# Fitting a helical minibinder to a hemerythrin-like protein

A surface that mixes oily and charged groups poses an awkward problem. A binder has to cover the hydrophobic side chains while leaving their polar neighbours either a partner or access to water. The site on this target, a bacterial hemerythrin-like domain-containing protein, was such a surface, with aromatic rings and an exposed loop backbone beside a helical face rich in acids and bases.

Target sequence: MQFIVWSDFFSTGINYIDGQHKKLIDIANDFHASVKNNANKSTMFSILNHLVSYAEEHFADEELIMRKAGVSAEHFEYHKDLHEKLTLSVFELNSELERGEPKTLHEIEVFLNDWLIKHILEEDRKMLPYSAKLKNYNPMMN

The starting design was a 72-residue minibinder that met the target with its second and third helices.

Starting sequence: MSEEEEREEFERAARRQEEIFEEIEELLDRGEATEERIRELLEEAFELAIRFPEISLDFNRFLNRLHERLKQ

This is the structural model for those sequences.
């Protein structure tokens, strides 16, 4: 069973963002599995780097969508600040693992759940009121 | 908030969330669950989860169980 299973409960109503959330969940599940199966550190670091790279791409796309939606400047800056903190938290986890600091599977589960469910999916669901005009918006298209 | 007040709030939130999970399962067992009612209950459970990481992890575990059950 996957550690995090996509639920329609978390849909933003914006297909592009929901697709990115599903991909983030896939990468997080890959990392969880690597820890559960005692993969070597090179594999764990590769997956964490992939998570960071994809999250940065997702955050940039989401910020463009938020501007298109017309969210307040205060909410935009809060989310952007949160995105930077989320990116740094994964770099910090990488550093801790590289230094050989022991992490239990439970501690990794708490980290991944808090990182994905609490911050990314909760915050991105705030876009639901804007979804009628943005359902099929794709920031990669002009 | 004091440490004692925060611990008491955690315990209340954990108990309420467990009650919500049990109610969802009972509704499903009786064939009385509606999508709207389950969504309402999940929203309440999620609101309890956002302040406490352990409650948030339990919420995710419940969503996994619910997903497996609803695949039928």
């Amino acid at each position: 069973m996957q550690f995090i299973v996509w639920s329609d409960f978390f849909s933003t109503g914006i297909n592009y963002i929901d697709g990115q959330h599903k991909k983030l969940i896939d990468i997080a599940n890959d990392f969880h599995a690597s820890v559960k199966n005692n993969a070597n550190k090179s594999t764990m670091f590769s997956i964490l780097n992939h998570l960071v790279s994809y999250a940065e791409e997702h955050f940039a796309d989401e910020e463009l969508i938020m501007r298109k939606a017309g969210v307040s400047a205060e909410h935009f800056e809060y989310h952007k600040d949160l995105h930077e903190k989320l990116t740094l938290s994964v770099f910090e986890l990488n550093s801790e693992l590289e230094r050989g600091e022991p992490k239990t599977l439970h501690e990794i589960e708490v980290f991944l759940n808090d990182w994905l469910i609490k911050h990314i999916l909760e915050e991105d669901r705030k876009m639901l009121p804007y979804s009628a005009k943005l359902k099929n918006y794709n920031p990669m298209m002009n | 908030m004091s440490e004692e007040e925060e611990r008491e709030e955690f315990e209340r939130a954990a108990r309420r969330q467990e009650e919500i999970f049990e109610e969802i399962e009972e509704l499903l067992d009786r064939g009385e669950a509606t999508e709207e009612r389950i969504r309402e209950l999940l929203e309440e459970a999620f609101e309890l989860a956002i302040r406490f990481p352990e409650i948030s992890l339990d919420f995710n575990r419940f969503l996994n169980r619910l997903h497996e059950r609803l695949k039928q």

All structures and binding effects described here came from computer modelling, and none was measured. Each step mutated the working design, meaning the best design up to that point. Residues belong to the binder unless identified as the target's.

## The hydrophobic contacts of helices 2 and 3

The first step combined L42M and F46L in helix 2, and the variant underperformed the starting design in silico. M42 lay against target F9, just as the leucine had. F46 had reached target F9 and E122, whereas L46 touched target F9 and L121. A flexible methionine and a smaller leucine may have fitted the target's ring less snugly, although their separate effects were unknown. Neither was kept.

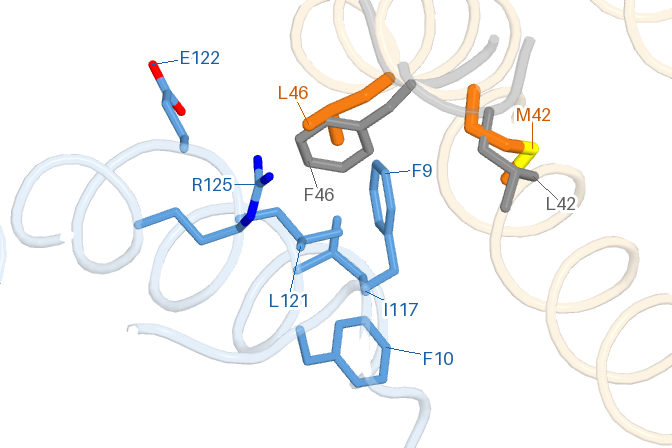
F46L and L42M near target F9, L121 and E122, with old side chains in gray, new ones in orange and target residues in blue. The close-ups each come from a single predicted structure, whose polar contacts are dashed; only those that persist from model to model count as bonds in the text.

With L57F and N64L in helix 3, the modelled interface deteriorated sharply. L57 had nestled among target F3, E109 and N113, while N64 had hydrogen-bonded to the backbone of target F3 and V5. The variant could not be placed reliably on the target, so its contacts were unknown. Leucine has no amide to make those hydrogen bonds, and a phenyl ring at 57 may have been too bulky. The pair was discarded.

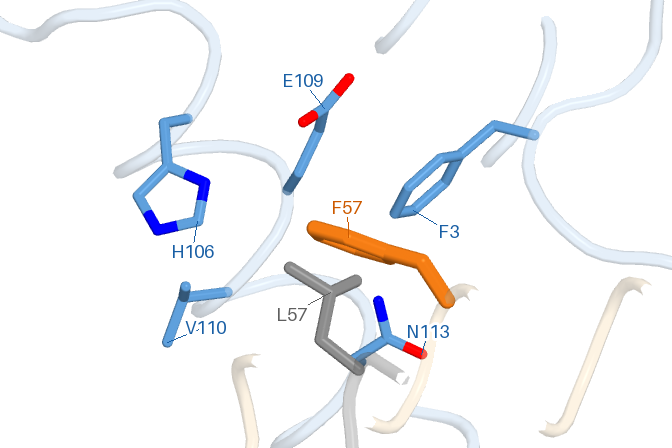
L57F among target F3, E109 and N113.

Pairing I50E in helix 2 with L57I gave a design that scored far below the start, which remained the working design. Again, no dependable binding geometry emerged. I50 had rested against target E122, so a glutamate there could have brought two acids together. Isoleucine is as large as leucine but branches closer to the backbone, which might have spoiled the fit beside target F3.

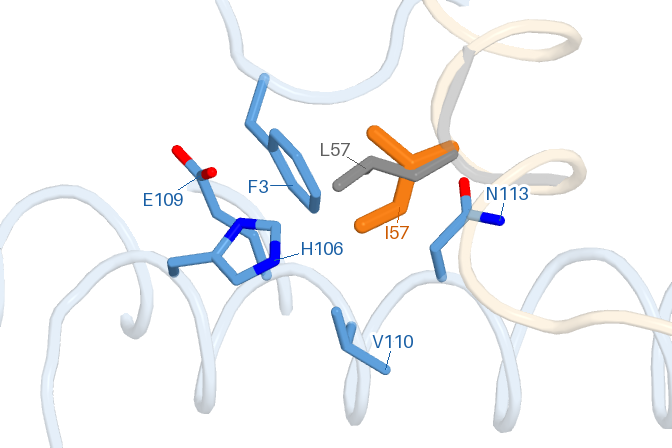
L57I beside target F3, E109 and N113.

## Helix 1, behind the contact face

A13S and R16E came next, and together they outperformed the starting design in silico. Neither position had a lasting contact with the target, before or after. Over in helix 2, however, R39 gained a hydrogen bond to the backbone of target D8. Exchanging a positive charge for a negative one might have altered the bundle's electrostatics or seating, but the contacts offered no direct explanation. Both mutations entered the working design.

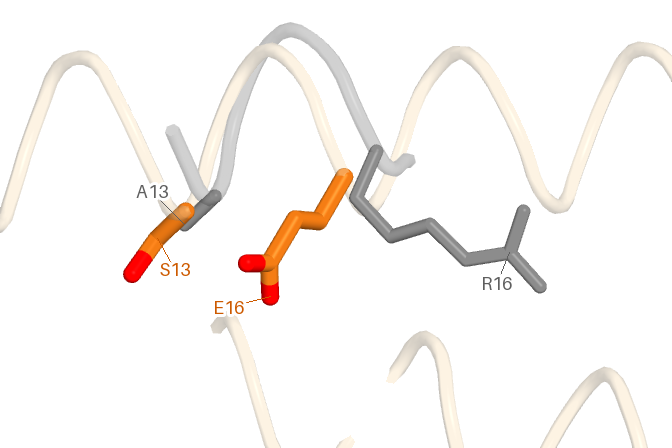
A13S and R16E on helix 1, with no target residue near enough to draw.

## Helix 3, between the target's loop and helix

The single mutation N60Q improved the modelled interface and was carried forward. N60 had hydrogen-bonded to the backbone of target F3. Glutamine preserved that bond and also packed against target I4 and N113, while an intermittent contact between F46 and target E122 reappeared. Glutamine carries the same amide on a chain one carbon longer, and that reach probably let it fill more of the space between the target's loop and helix.

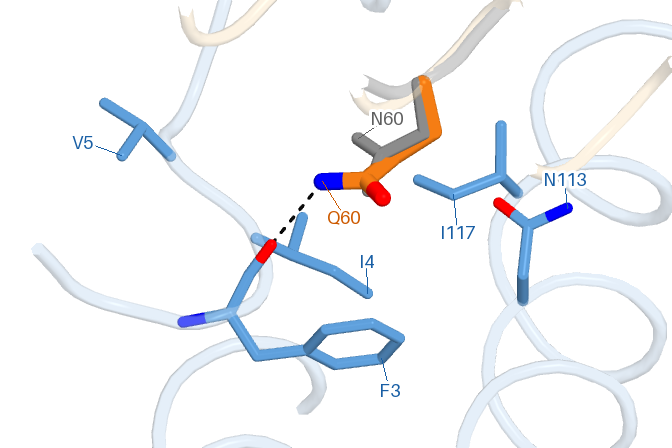
N60Q with target F3, I4 and N113.

S56D was expected to reduce affinity greatly. S56 had hydrogen-bonded to target N113 through its backbone and its side chain. Aspartate did the same, but placed a negative charge close to target D114, and Q60 lost its bond to the backbone of target F3. Repulsion between the carboxylates was the likeliest cause, a reminder that keeping a residue's hydrogen bonds does not make its charge harmless. Serine stayed.

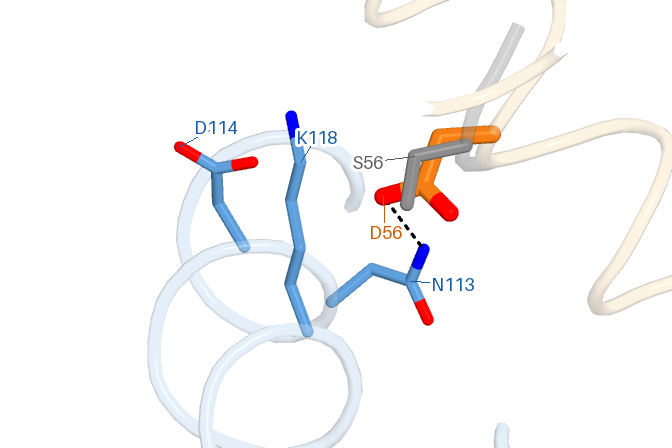
S56D facing target N113, D114 and K118.

A step combining E43Q in helix 2 with N64V scored below the working design and was dropped. Q43 still touched target F9, but the salt bridge to target R125 became a neutral hydrogen bond. V64 stayed against target V5 without the asparagine's bonds to the loop backbone. Elsewhere, S56 lost its backbone bond to target N113, and F59 lost contact with target L121. Each mutation preserved packing while weakening or removing a polar interaction, so either could have contributed.

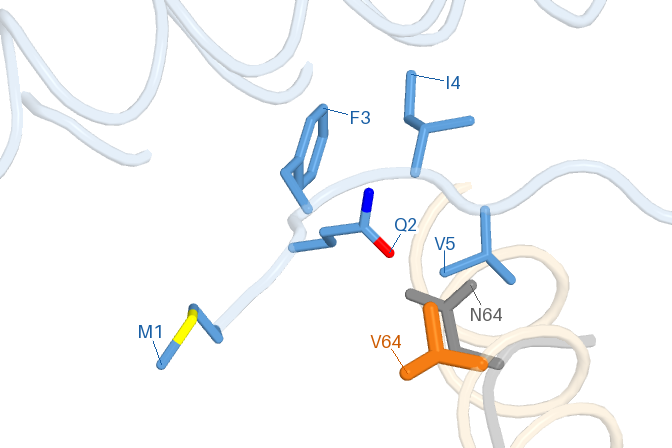
N64V alongside the target loop from M1 to V5.

When S56Y was tried, the variant underperformed by a wide margin in silico and was set aside. Serine's hydrogen bonds to target N113 had no counterpart to inspect, because the new complex was too uncertain to interpret. Tyrosine also has a hydroxyl, but holds it at the far end of a rigid ring, which plausibly did not fit so close to the target helix.

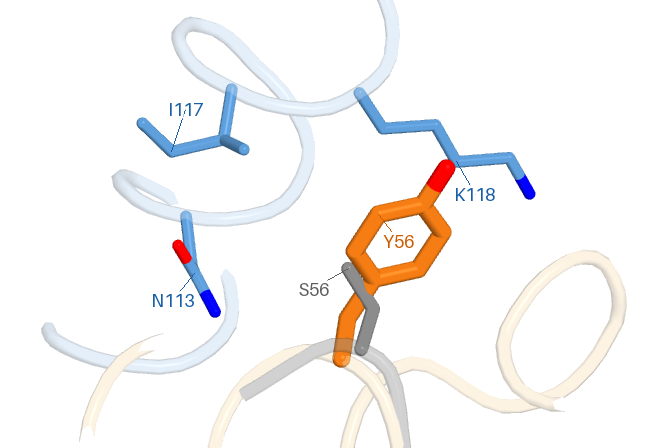
S56Y near target N113, I117 and K118.

The combination of E35P and S56L scored above the working design, and both mutations were adopted. L56 gave up serine's hydrogen bonds and instead lay against target N113 and K118. A lysine has a long hydrocarbon stem, so even a charged patch can offer packing surface. Leucine may have used it while avoiding aspartate's charge and tyrosine's bulk. Position 35, in helix 2, had no persistent target contact as either residue, but proline could have influenced the fold, so the gain belonged to the pair.

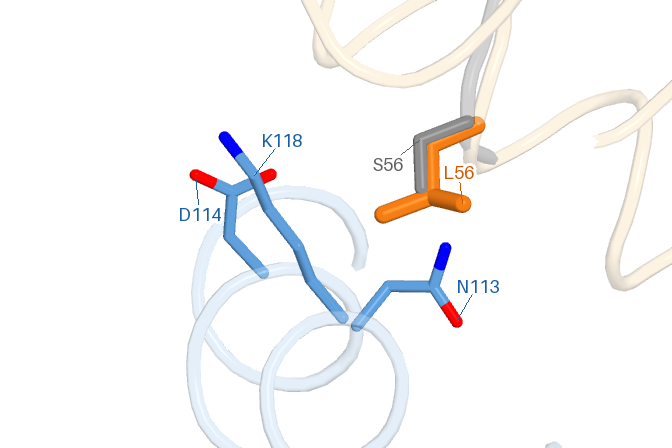
S56L next to target N113, D114 and K118.

## Around and beyond the rim

E25D in helix 1 and E47P in helix 2 left the modelled interface about as good as before. Neither position engaged the target steadily in either form, although I50 picked up packing against target K118 and E122. Proline often disturbs a helix, yet no net cost showed here. The working design was left as it was.

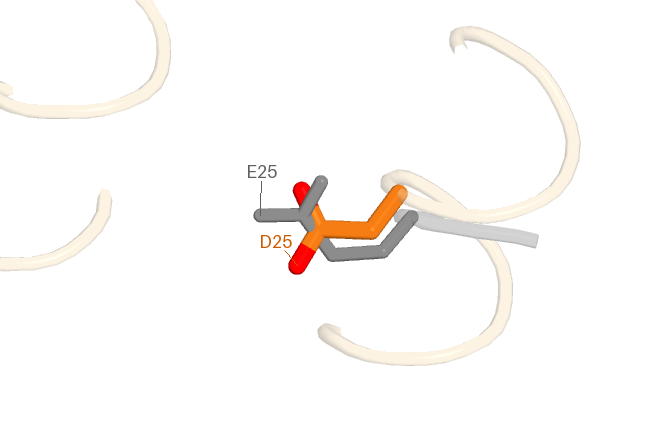
E25D on helix 1, with no target residue within drawing range.

I55A, in helix 3, scored about level with the working design and was not taken up. Despite sitting beside L56, neither the isoleucine nor the alanine held a contact with the target. I50 gained packing against target E122 while L56 lost it against target N113, shifts that may have offset each other or mattered little.

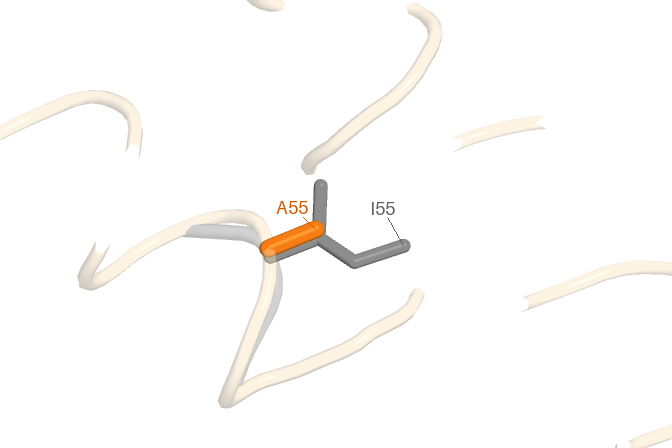
I55A on helix 3, with no target residue close enough to appear.

The charge reversal E6R made no appreciable difference in silico, so glutamate remained. This helix 1 position had no regular partner on the target with either charge, and both side chains were probably comfortable in solvent.

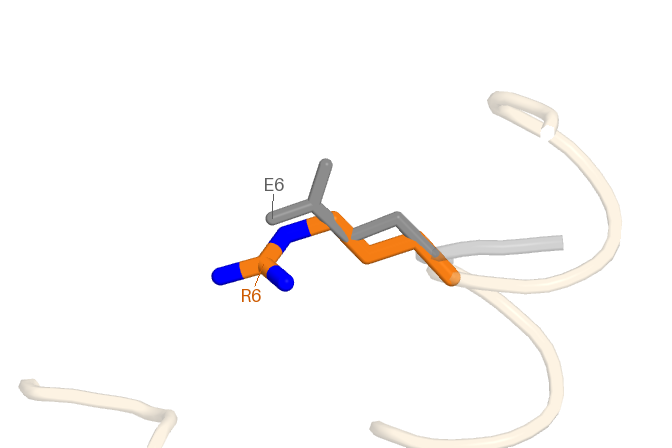
E6R on helix 1, too far from the target for any of its residues to be shown.

## The aromatic patches and their charged neighbours

With F59L and E68D, both in helix 3, predicted affinity was essentially unchanged. F59 had packed against target F9, a contact that leucine did not sustain. E68 had leaned on target M1, which the shorter aspartate only grazed. These contacts apparently added little, perhaps because helix 2 also covered target F9 and because a chain terminus tends to be mobile. Neither mutation was retained.

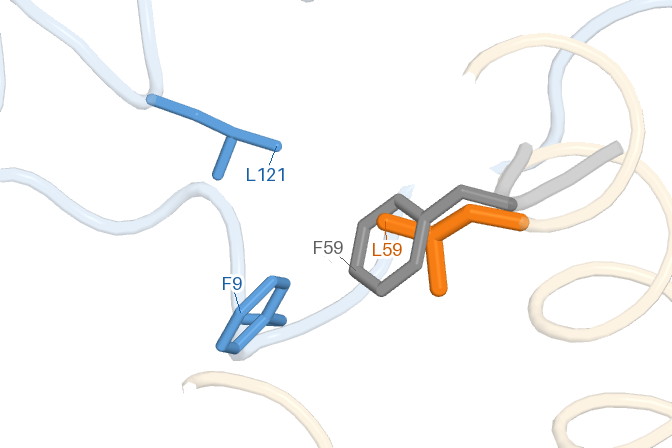
F59L with target F9 and L121.

E43I together with L57Q caused a steep deterioration of the modelled interface, and the pair was rejected. No trustworthy arrangement of the complex was found. Isoleucine could not have reproduced the salt bridge from E43 to target R125, and glutamine put a polar amide where leucine had met the ring of target F3. Either mismatch, or both, could have unsettled the interface.

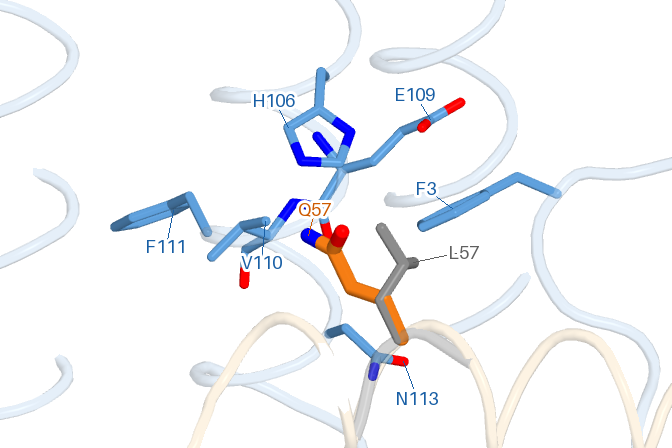
L57Q, laid onto the earlier design's pose, near target F3, E109 and N113.

Tested alone, E25D performed on a par with the working design in silico and was not kept. Shortening this acid preserved its charge, and neither form made a stable target contact. The result agreed with its earlier pairing with E47P.

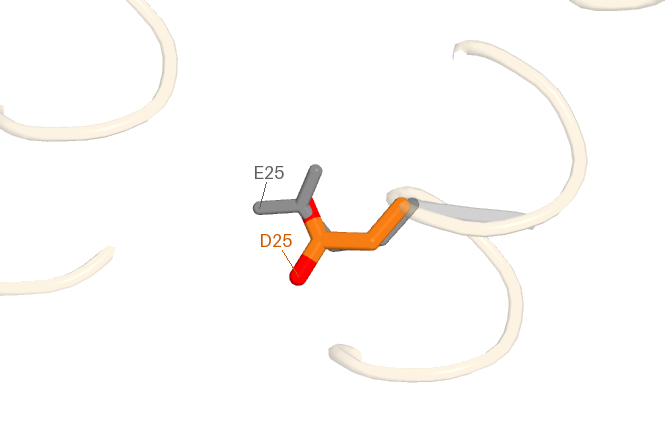
E25D on its own, with no target residue nearby to draw.

The variant carrying F46V and L57R scored below the working design. V46 still touched target F9 and L121 but no longer reached target E122. R57 formed a salt bridge with target E109 and packed against target H106 and E109, giving up leucine's contacts with target F3 and N113. Meanwhile, I50 gained packing against target K118 and E122, and Q60 gained a hydrogen bond to target N113. The new interactions seemingly did not repay the packing lost at 46, at 57 or at both, and the mutations went no further.

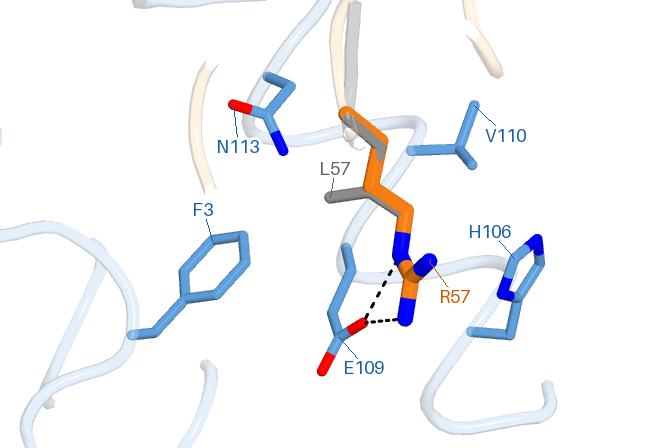
L57R among target F3, H106, E109 and N113.

Combining the reversion L56S with L63A was expected to reduce affinity substantially. Serine recovered a hydrogen bond to target N113 but lost leucine's packing against target N113 and K118. Further along helix 3, alanine fell short of target F10, which L63 had covered, and F46 also lost contact with target F9. Serine had been tolerated in earlier working designs, which suggested that uncovering the aromatic patch added to the damage, though L63A was never tested alone. Both leucines stayed.

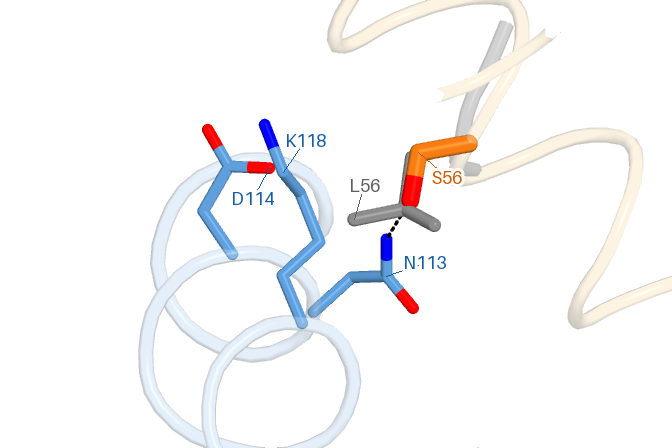
L56S opposite target N113, D114 and K118.

P53D and E54D, near the beginning of helix 3, scored much the same as the working design and were not adopted. P53 had only brushed target V110 and D114. D53 packed against target V110 but brought its charge near target D114, while D54 preserved glutamate's hydrogen bond to target H106. Added packing may have balanced the repulsion, or an acid may have had more access to water here than at position 56.

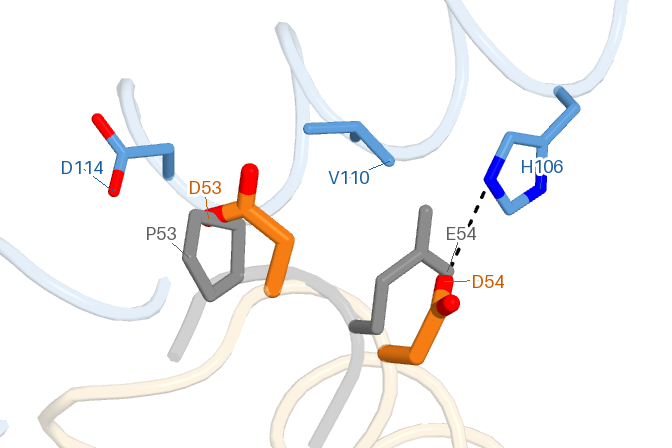
P53D and E54D beside target H106, V110 and D114.

## The interface as a whole

The best design carried A13S, R16E, E35P, S56L and N60Q. It far outperformed the start in silico, and its interface was predicted with confidence.

Final sequence: MSEEEEREEFERSAREQEEIFEEIEELLDRGEATPERIRELLEEAFELAIRFPEILLDFQRFLNRLHERLKQ

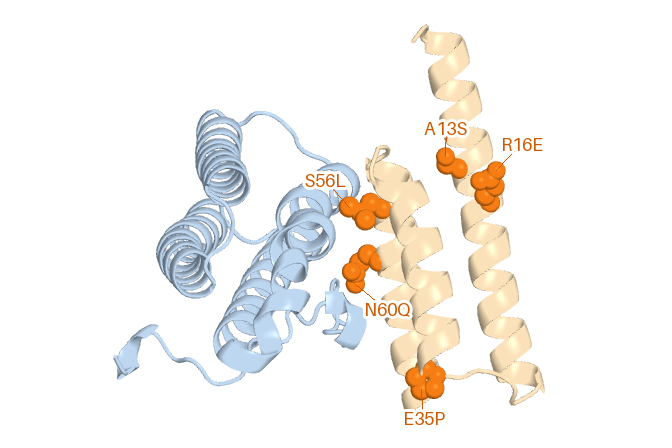
The final complex, with the target in pale blue, the binder in pale orange and side chains that differ from the start as orange spheres.

The predictions favored generous hydrophobic cover for the target's aromatic rings: L42 and F46 on target F9, L63 on target F10, and L57 on target F3. Every variant that replaced one of these fared worse, although each carried two mutations. At 57, the alternatives spanned aromatic, beta-branched, polar and positively charged side chains. F59 appeared more dispensable.

Around that core, the preferred polar groups matched their partners. These were glutamate at 43 opposite target R125 and asparagine at 64 along the backbone of target F3 and V5, both inferred from paired mutations. Glutamine at 60, reaching target I4 and N113, was the only gain traced to a single mutation, though its hydrogen bond to target F3 was absent from the final model. R61 also formed a salt bridge with target E109, but was never varied.

At 56, the predictions favored an uncharged side chain of moderate size, with leucine, introduced alongside E35P, doing best. They argued against an acid or a bulky ring there, against thinning the hydrophobic core, and against giving up the matched polar contacts at 43 and 64.